The target is the bacterial type II secretion system protein E domain-containing protein from Chloroflexi bacterium RBG_13_56_8b.

Target sequence: MVRRICPDCSHLIEAPVVEQIAYEKETGEKKTEFIYGTGCKSCAYTGYRGRIGIFEILTMSDTIRMMIANRVSSTEIRMQALKEGMVTMMNDGMRKVKGGITTPSEVLRNAYSTG

Starting nanobody, numbered sequentially: QVQLQESGGGLVQAGGSLRLSCAASGSLSGVDAIGWYRQAPGKLRELVAAILTFYPDHYADSVKGRFTISRDNAKNTVYLQMNSLKAEDTAVYYCNAYQLRPPGSPEYWGQGTQVTVSS

Folding the sequences together gives this model.
Amino acid sequence: MVRRICPDCSHLIEAPVVEQIAYEKETGEKKTEFIYGTGCKSCAYTGYRGRIGIFEILTMSDTIRMMIANRVSSTEIRMQALKEGMVTMMNDGMRKVKGGITTPSEVLRNAYSTG
Amino acid sequence: QVQLQESGGGLVQAGGSLRLSCAASGSLSGVDAIGWYRQAPGKLRELVAAILTFYPDHYADSVKGRFTISRDNAKNTVYLQMNSLKAEDTAVYYCNAYQLRPPGSPEYWGQGTQVTVSS
């Protein structure tokens, strides 16, 4: 889960370079400015209001099904899924950043905090 | 709170090498990215290289293959090995640390060290 940008105080702001790098590595697009909430009374000065999920979805290919049936490790199954083009939680989050829904910092904080 | 001190700058001939050091006064274990920026006179500050928690080490296209960033946790120090130096590498080099947690944590900058590459 990541927080949504507060619509009442949202502004286009140049991001710290680390956040720019993360966005580029996930989306393939160079972008220096992103929408951030600066904080207002409506969001208790956090800059965020509401939440949205970020997901990593495993598609059950025939190869993956056979690996599960053969009790292949979850690590190996994940590696195969990535090879097959699975959208990671970090990638899903940065797609939502591209859509102006959340910030790169929210995605970075939460994509590695989900177990 | 992290305090950063750069060293290792100086004058070097084109084609030469330098190693910059960035010593931290606090633990680097709480830092989500640490890296090197540079600024030449009359130009904007640009990222040179960074060690990132979530990704492989990052390099600017202009320095790929020539510069290497590394970290020594025992010495609480980050290094920038600069090889095959060119005149366009002349700049003040700054160490920078970024903390993602808690939200709104400041970036910290060192004072900078001058690198001058003569032809």

Every structure and effect here is predicted, and none rests on binding measurements.

Versus the running best, initially the starting nanobody, L52H+Y55F is predicted to bind far worse. In CDR2, L52 rests against target V18, while Y55 lies along target A22, K25 and E26 and hydrogen-bonds to E26. Histidine makes a greasy contact polar, and phenylalanine lacks the bonding hydroxyl. Either could matter, but the mutant cannot be placed reliably on the target.

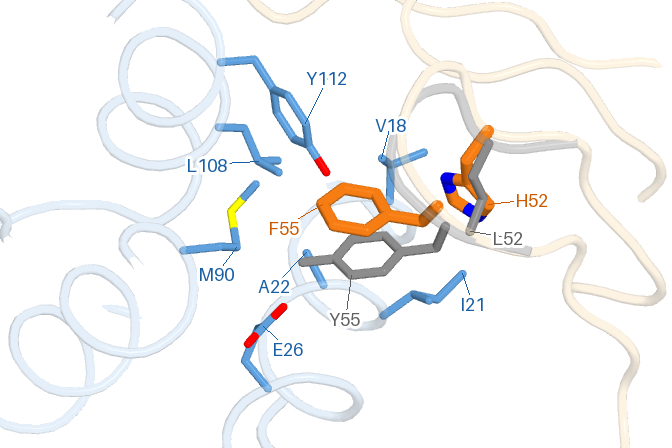
L52H+Y55F laid onto the earlier pose near target V18, A22 and E26, with old side chains gray, new ones orange and target residues blue. Throughout, dashed lines are the polar contacts of just the one model drawn; a bond that most other predictions lack is treated as absent in the text.

Upon Y55W+R101Q, the modelled complex forms far less readily. Tryptophan is bulkier than tyrosine and may be unable to reproduce its bond to target E26. R101, in CDR3, only grazes target R109. With no dependable pose, the cause stays uncertain.

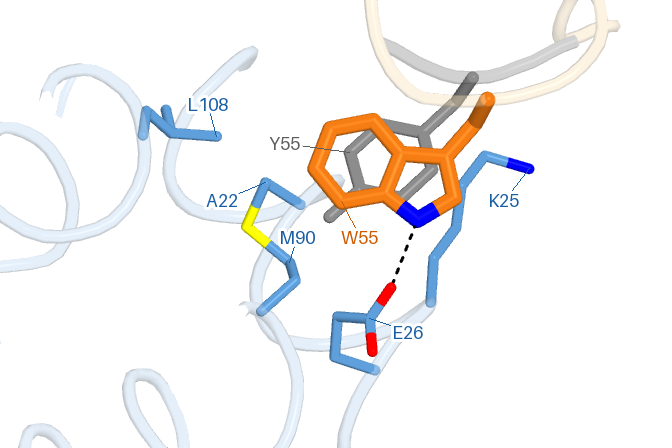
Y55W beside target A22, K25 and E26.

Consider A33L+H58Y, which is predicted to worsen binding greatly. A33 in CDR1 meets target V18, and H58 in CDR2 meets target I21. Both replacements are larger and may crowd that helix, though no trustworthy pose emerges to confirm this.

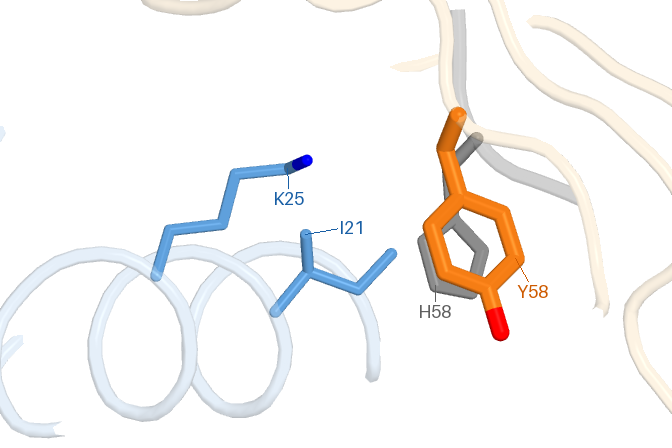
H58Y beside target I21 and K25.

I'd call D32Y+S105Y a predicted winner for binding the target. In CDR1, D32 has no steady contact, whereas Y32 reaches target V18 and L108, nonpolar residues well suited to an aromatic ring. Binder F54 also trades target L108 for A111. Binder position 105, in CDR3, makes no lasting contact before or after, so Y32 is the likelier contributor, although it is not isolated. Both changes enter the running best.

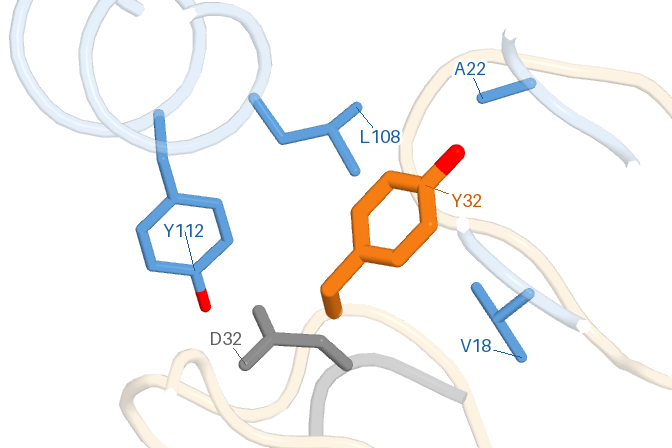
D32Y beside target V18, L108 and Y112.

Once Y32R+T53A is introduced, the nanobody is expected to be a weaker binder. R32 gives up target V18, instead hydrogen-bonding to the backbone of target L108 and R109 and leaning on Y112. In CDR2, A53 keeps threonine's contact with target Y112 and adds a backbone hydrogen bond. The new polar links apparently fail to repay the lost nonpolar contact.

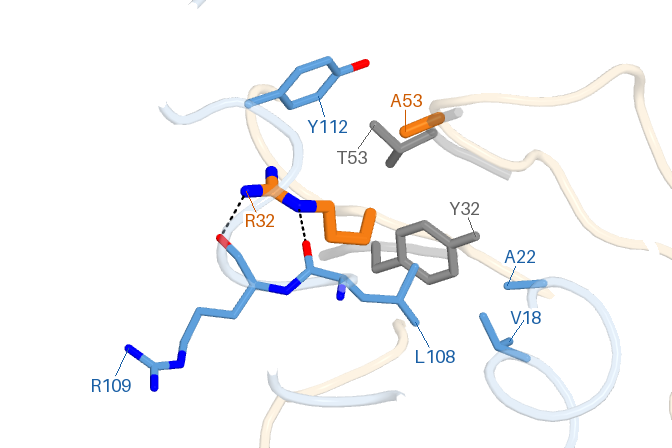
Y32R+T53A among target V18, L108, R109 and Y112.

With Y32R+Y98W, binding drops sharply, per the model. R32 again abandons the tyrosine's site, moving to target Y112. In CDR3, W98 retains target V18 and the hydrogen bond to E19, but leaves P16 and reaches L108 and Y112. The larger ring evidently does not compensate for removing Y32.

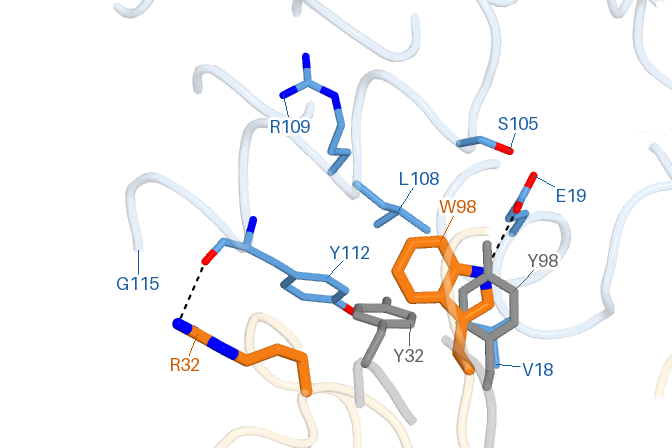
Y32R+Y98W among target V18, E19, L108 and Y112.

Versus the running best, P102R+E107D is predicted to bind better. Neither CDR3 position touches the target steadily, before or after. Elsewhere, binder L52 regains target V18, F54 regains target L108, and T53 hydrogen-bonds to target Y112. Replacing a rigid proline might let the loop settle differently, but direct contacts do not explain the gain. Both changes are carried forward.

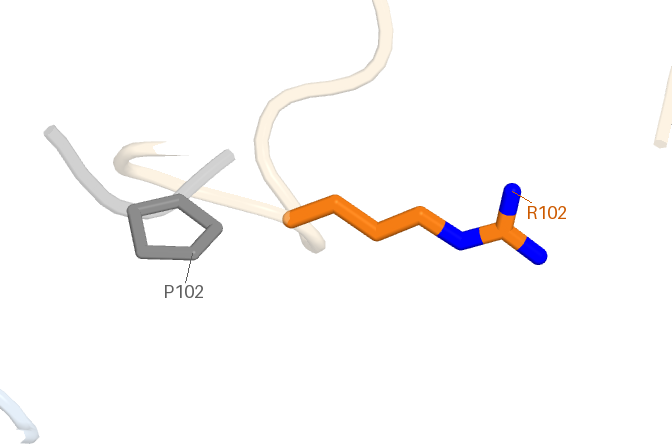
P102R, with the old binder laid onto the new pose and no target residue close enough to draw.

Upon Y55S+Y98L, the complex is predicted to form far less readily, and no reliable pose is found. The two tyrosines each combine a broad ring with a hydrogen bond to a target glutamate, E26 and E19 respectively. Serine is probably too short to substitute, and leucine's side chain cannot hydrogen-bond.

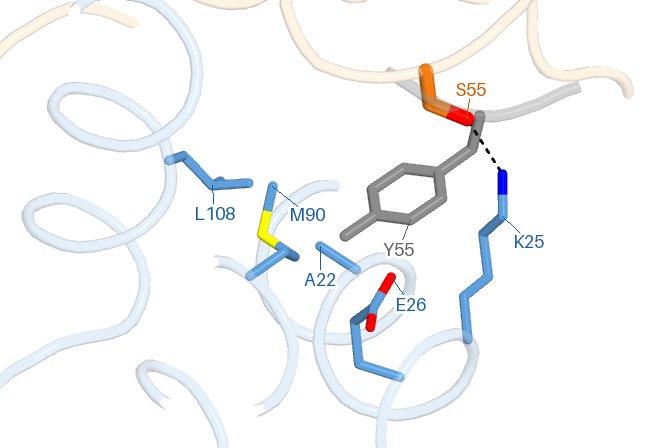
Y55S beside target A22, K25 and E26.

Consider Y32D+D107Q, which greatly worsens computed binding. D32 hydrogen-bonds to target Y112 but leaves V18 and L108, and binder F54 also loses target L108. Q107 merely brushes target P16. The reversal supports the inference that this nonpolar patch prefers a ring to a short acid.

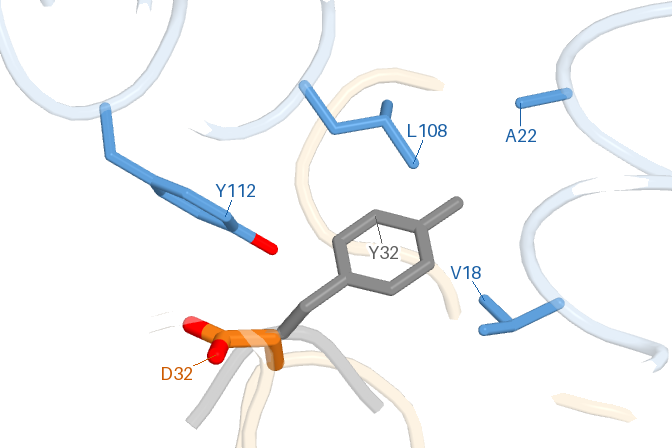
Y32D beside target V18, L108 and Y112.

I'd call V31T+Y55R a heavy predicted loser for binding the target. In CDR1, T31 loses valine's backbone hydrogen bond to target Y112. R55 forms a salt bridge with target E26 and still touches K25, but leaves A22, while binder F54 loses target M90. A complementary charge seems insufficient when the surrounding fit deteriorates.

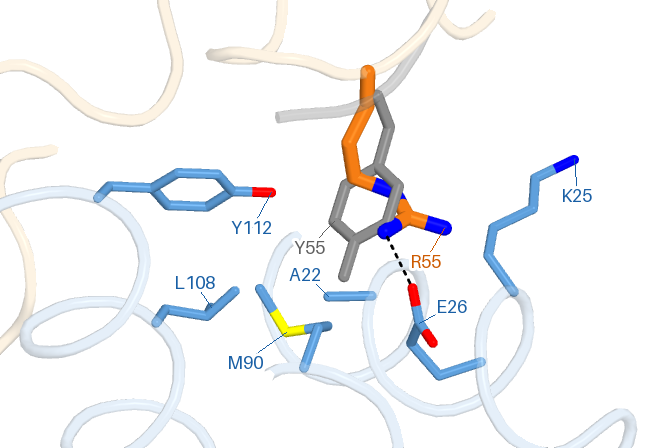
Y55R beside target A22, K25 and E26.

Once F54I+H58L is introduced, the nanobody becomes a much weaker binder in the model. F54 in CDR2 spans target M90, L108, A111 and Y112, whereas I54 keeps only M90 and Y112. L58 still meets target I21, but binder Y32 slips off target V18 and L108. A branched side chain may fill this hydrophobic site less well than a flat ring.

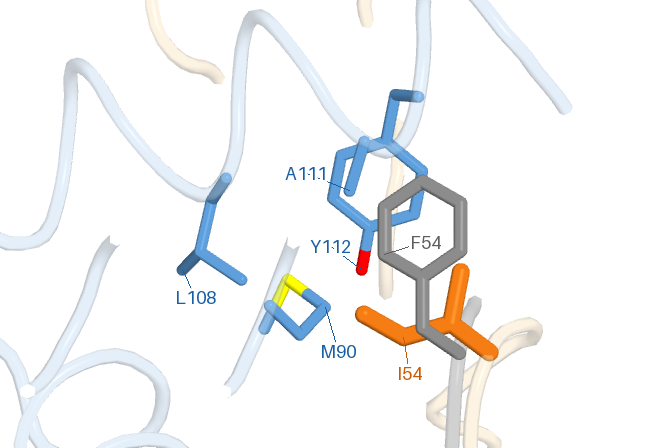
F54I among target M90, L108, A111 and Y112.

With Y32D+T53N, predicted binding falls steeply. The changes remove the ring covering target V18 and L108 and replace the threonine that bonds to target Y112. The mutant's placement is too uncertain to show whether asparagine could keep that bond.

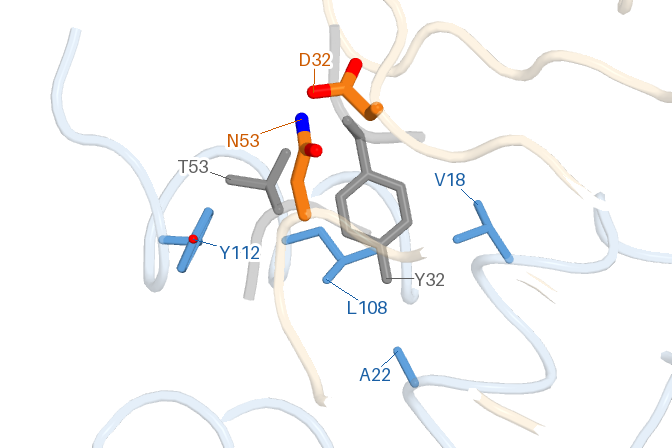
Y32D beside target V18, L108 and Y112.

Versus the running best, Y55F+L100I is expected to bind worse. F55 keeps tyrosine's nonpolar contacts and adds target M90, but cannot hydrogen-bond to target E26. In CDR3, L100 lies against target S105 and L108, while I100 shifts to L108, R109 and Y112. Binder T53 also loses its bond to target Y112. The missing hydroxyl is a plausible cost, though both changes alter the fit.

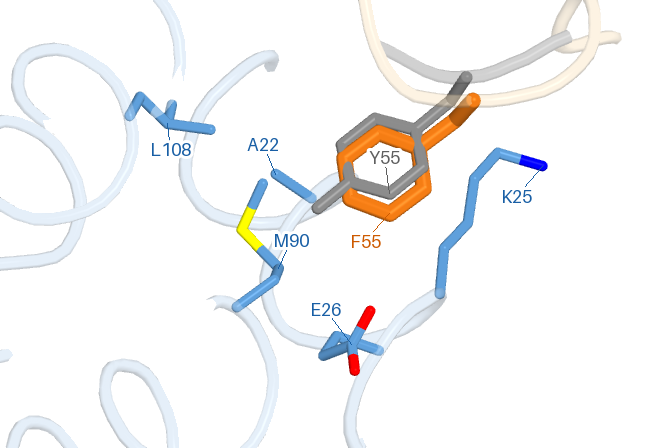
Y55F beside target A22, K25, E26 and M90.

Upon A33V+Y98G, the modelled complex forms much less readily. V33 still touches target V18, but glycine surrenders Y98's hold on target P16, V18 and E19. The nanobody shifts, and binder R101 picks up target P16 and E19. This suggests that Y98 helps set the binding orientation.

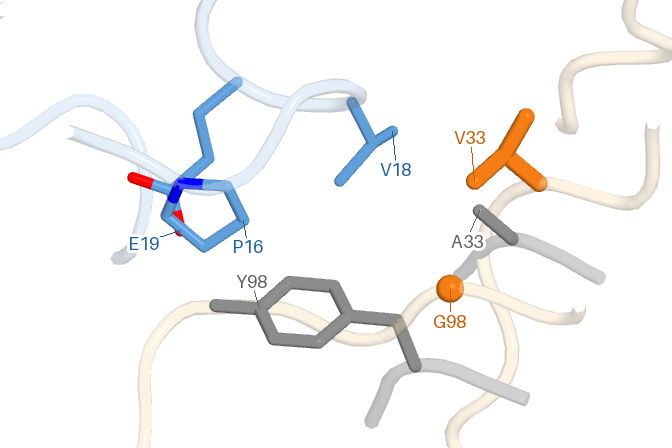
A33V+Y98G beside target P16, V18 and E19.

Consider Y32L+F54L, which worsens predicted binding. L32 touches target Y112 instead of V18 and L108, and L54 only skims target L108 and A111. Binder T53 also comes away from target Y112. Both leucines are hydrophobic, so size and shape probably matter here too.

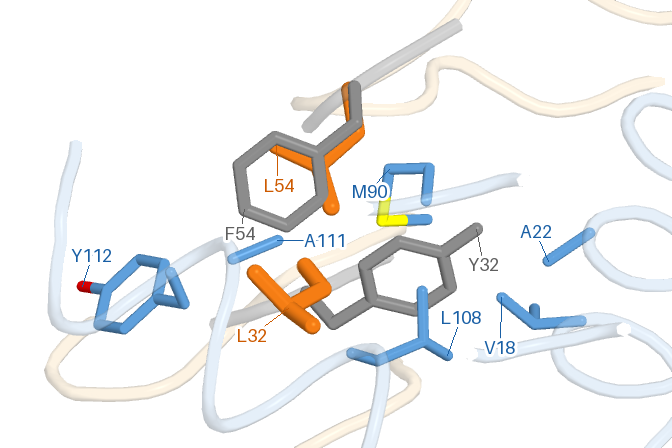
Y32L+F54L among target V18, M90, L108, A111 and Y112.

I'd call G30A+L52P a loser for binding the target, by a wide predicted margin. Position 30 in CDR1 hardly reaches target Y112 with either residue. P52 loses leucine's contact with target V18, and neighbouring T53 loses its bond to target Y112, perhaps because proline constrains the CDR2 backbone.

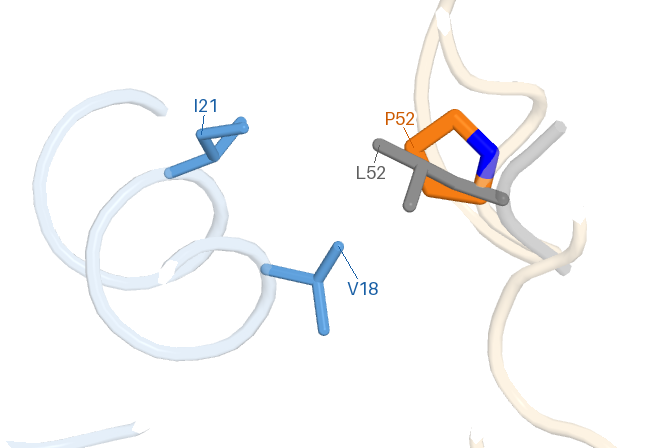
L52P beside target V18 and I21.

Once Y55F+L100D is introduced, the nanobody is predicted to be a far weaker binder. F55 again lacks the bond to target E26. D100 forms salt bridges with target R3 and R109, but leaves S105 and L108 and approaches the like-charged target E106. Since the milder Y55F+L100I mutant shares F55, this acid probably suits the site poorly, although the two are not compared directly.

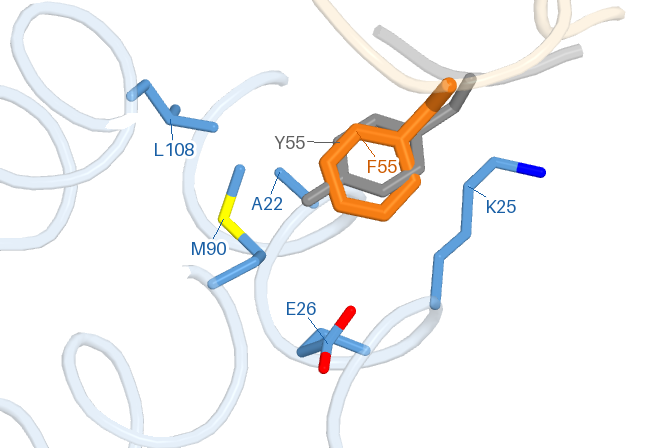
Y55F beside target A22, K25, E26 and M90.

With Y32D+L52F, binding drops sharply, per the model. Both original residues touch target V18. Aspartate removes nonpolar surface there and phenylalanine may crowd it, but without a credible pose their effects cannot be separated.

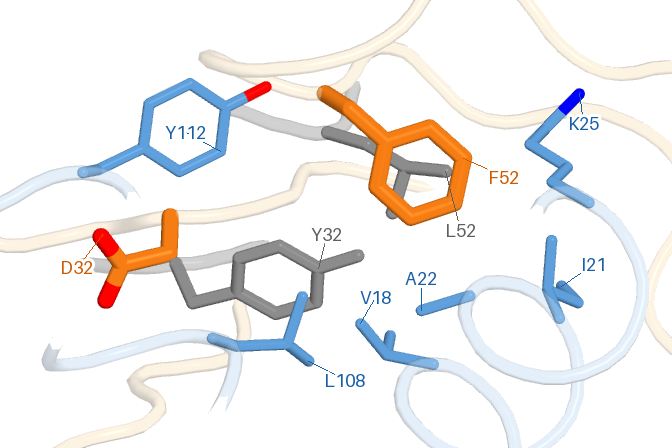
Y32D+L52F near target V18, I21 and L108.

The best design overall carries D32Y+P102R+S105Y+E107D. It is predicted to bind far better than the starting nanobody, with moderate confidence in the modelled interface.

Final sequence: QVQLQESGGGLVQAGGSLRLSCAASGSLSGVYAIGWYRQAPGKLRELVAAILTFYPDHYADSVKGRFTISRDNAKNTVYLQMNSLKAEDTAVYYCNAYQLRRPGYPDYWGQGTQVTVSS

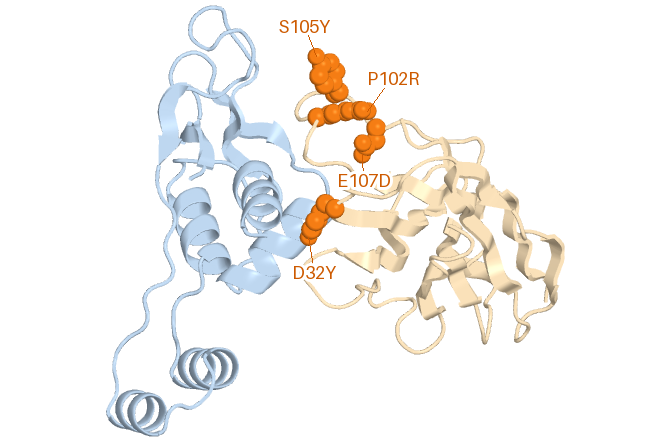
The whole final complex, with the target pale blue, the binder pale orange and side chains that differ from the start as orange spheres.

The predictions favor aromatic coverage of this target's helical, largely nonpolar surface. Binder Y32 bridges target V18 and L108, and F54 fills the site formed by target M90, L108, A111 and Y112. Binder Y55 and Y98 each pair a ring with a hydrogen bond, to target E26 and E19 respectively. Around them, the models favor a small residue at binder position 33 and leucine at 52 against target V18, leucine at 100 against target S105 and L108, and threonine at 53 bonding to target Y112. Binder H58 covers target I21, and framework Y37 and L47 cover target V17.

The predictions disfavor replacing the interface rings with charged or aliphatic residues, removing the Y55 hydroxyl, putting proline at 52, or trading nonpolar contact for a salt bridge. CDR3 positions without direct contacts may still be worth varying. Because every mutant pairs two changes, each single-position preference remains an inference.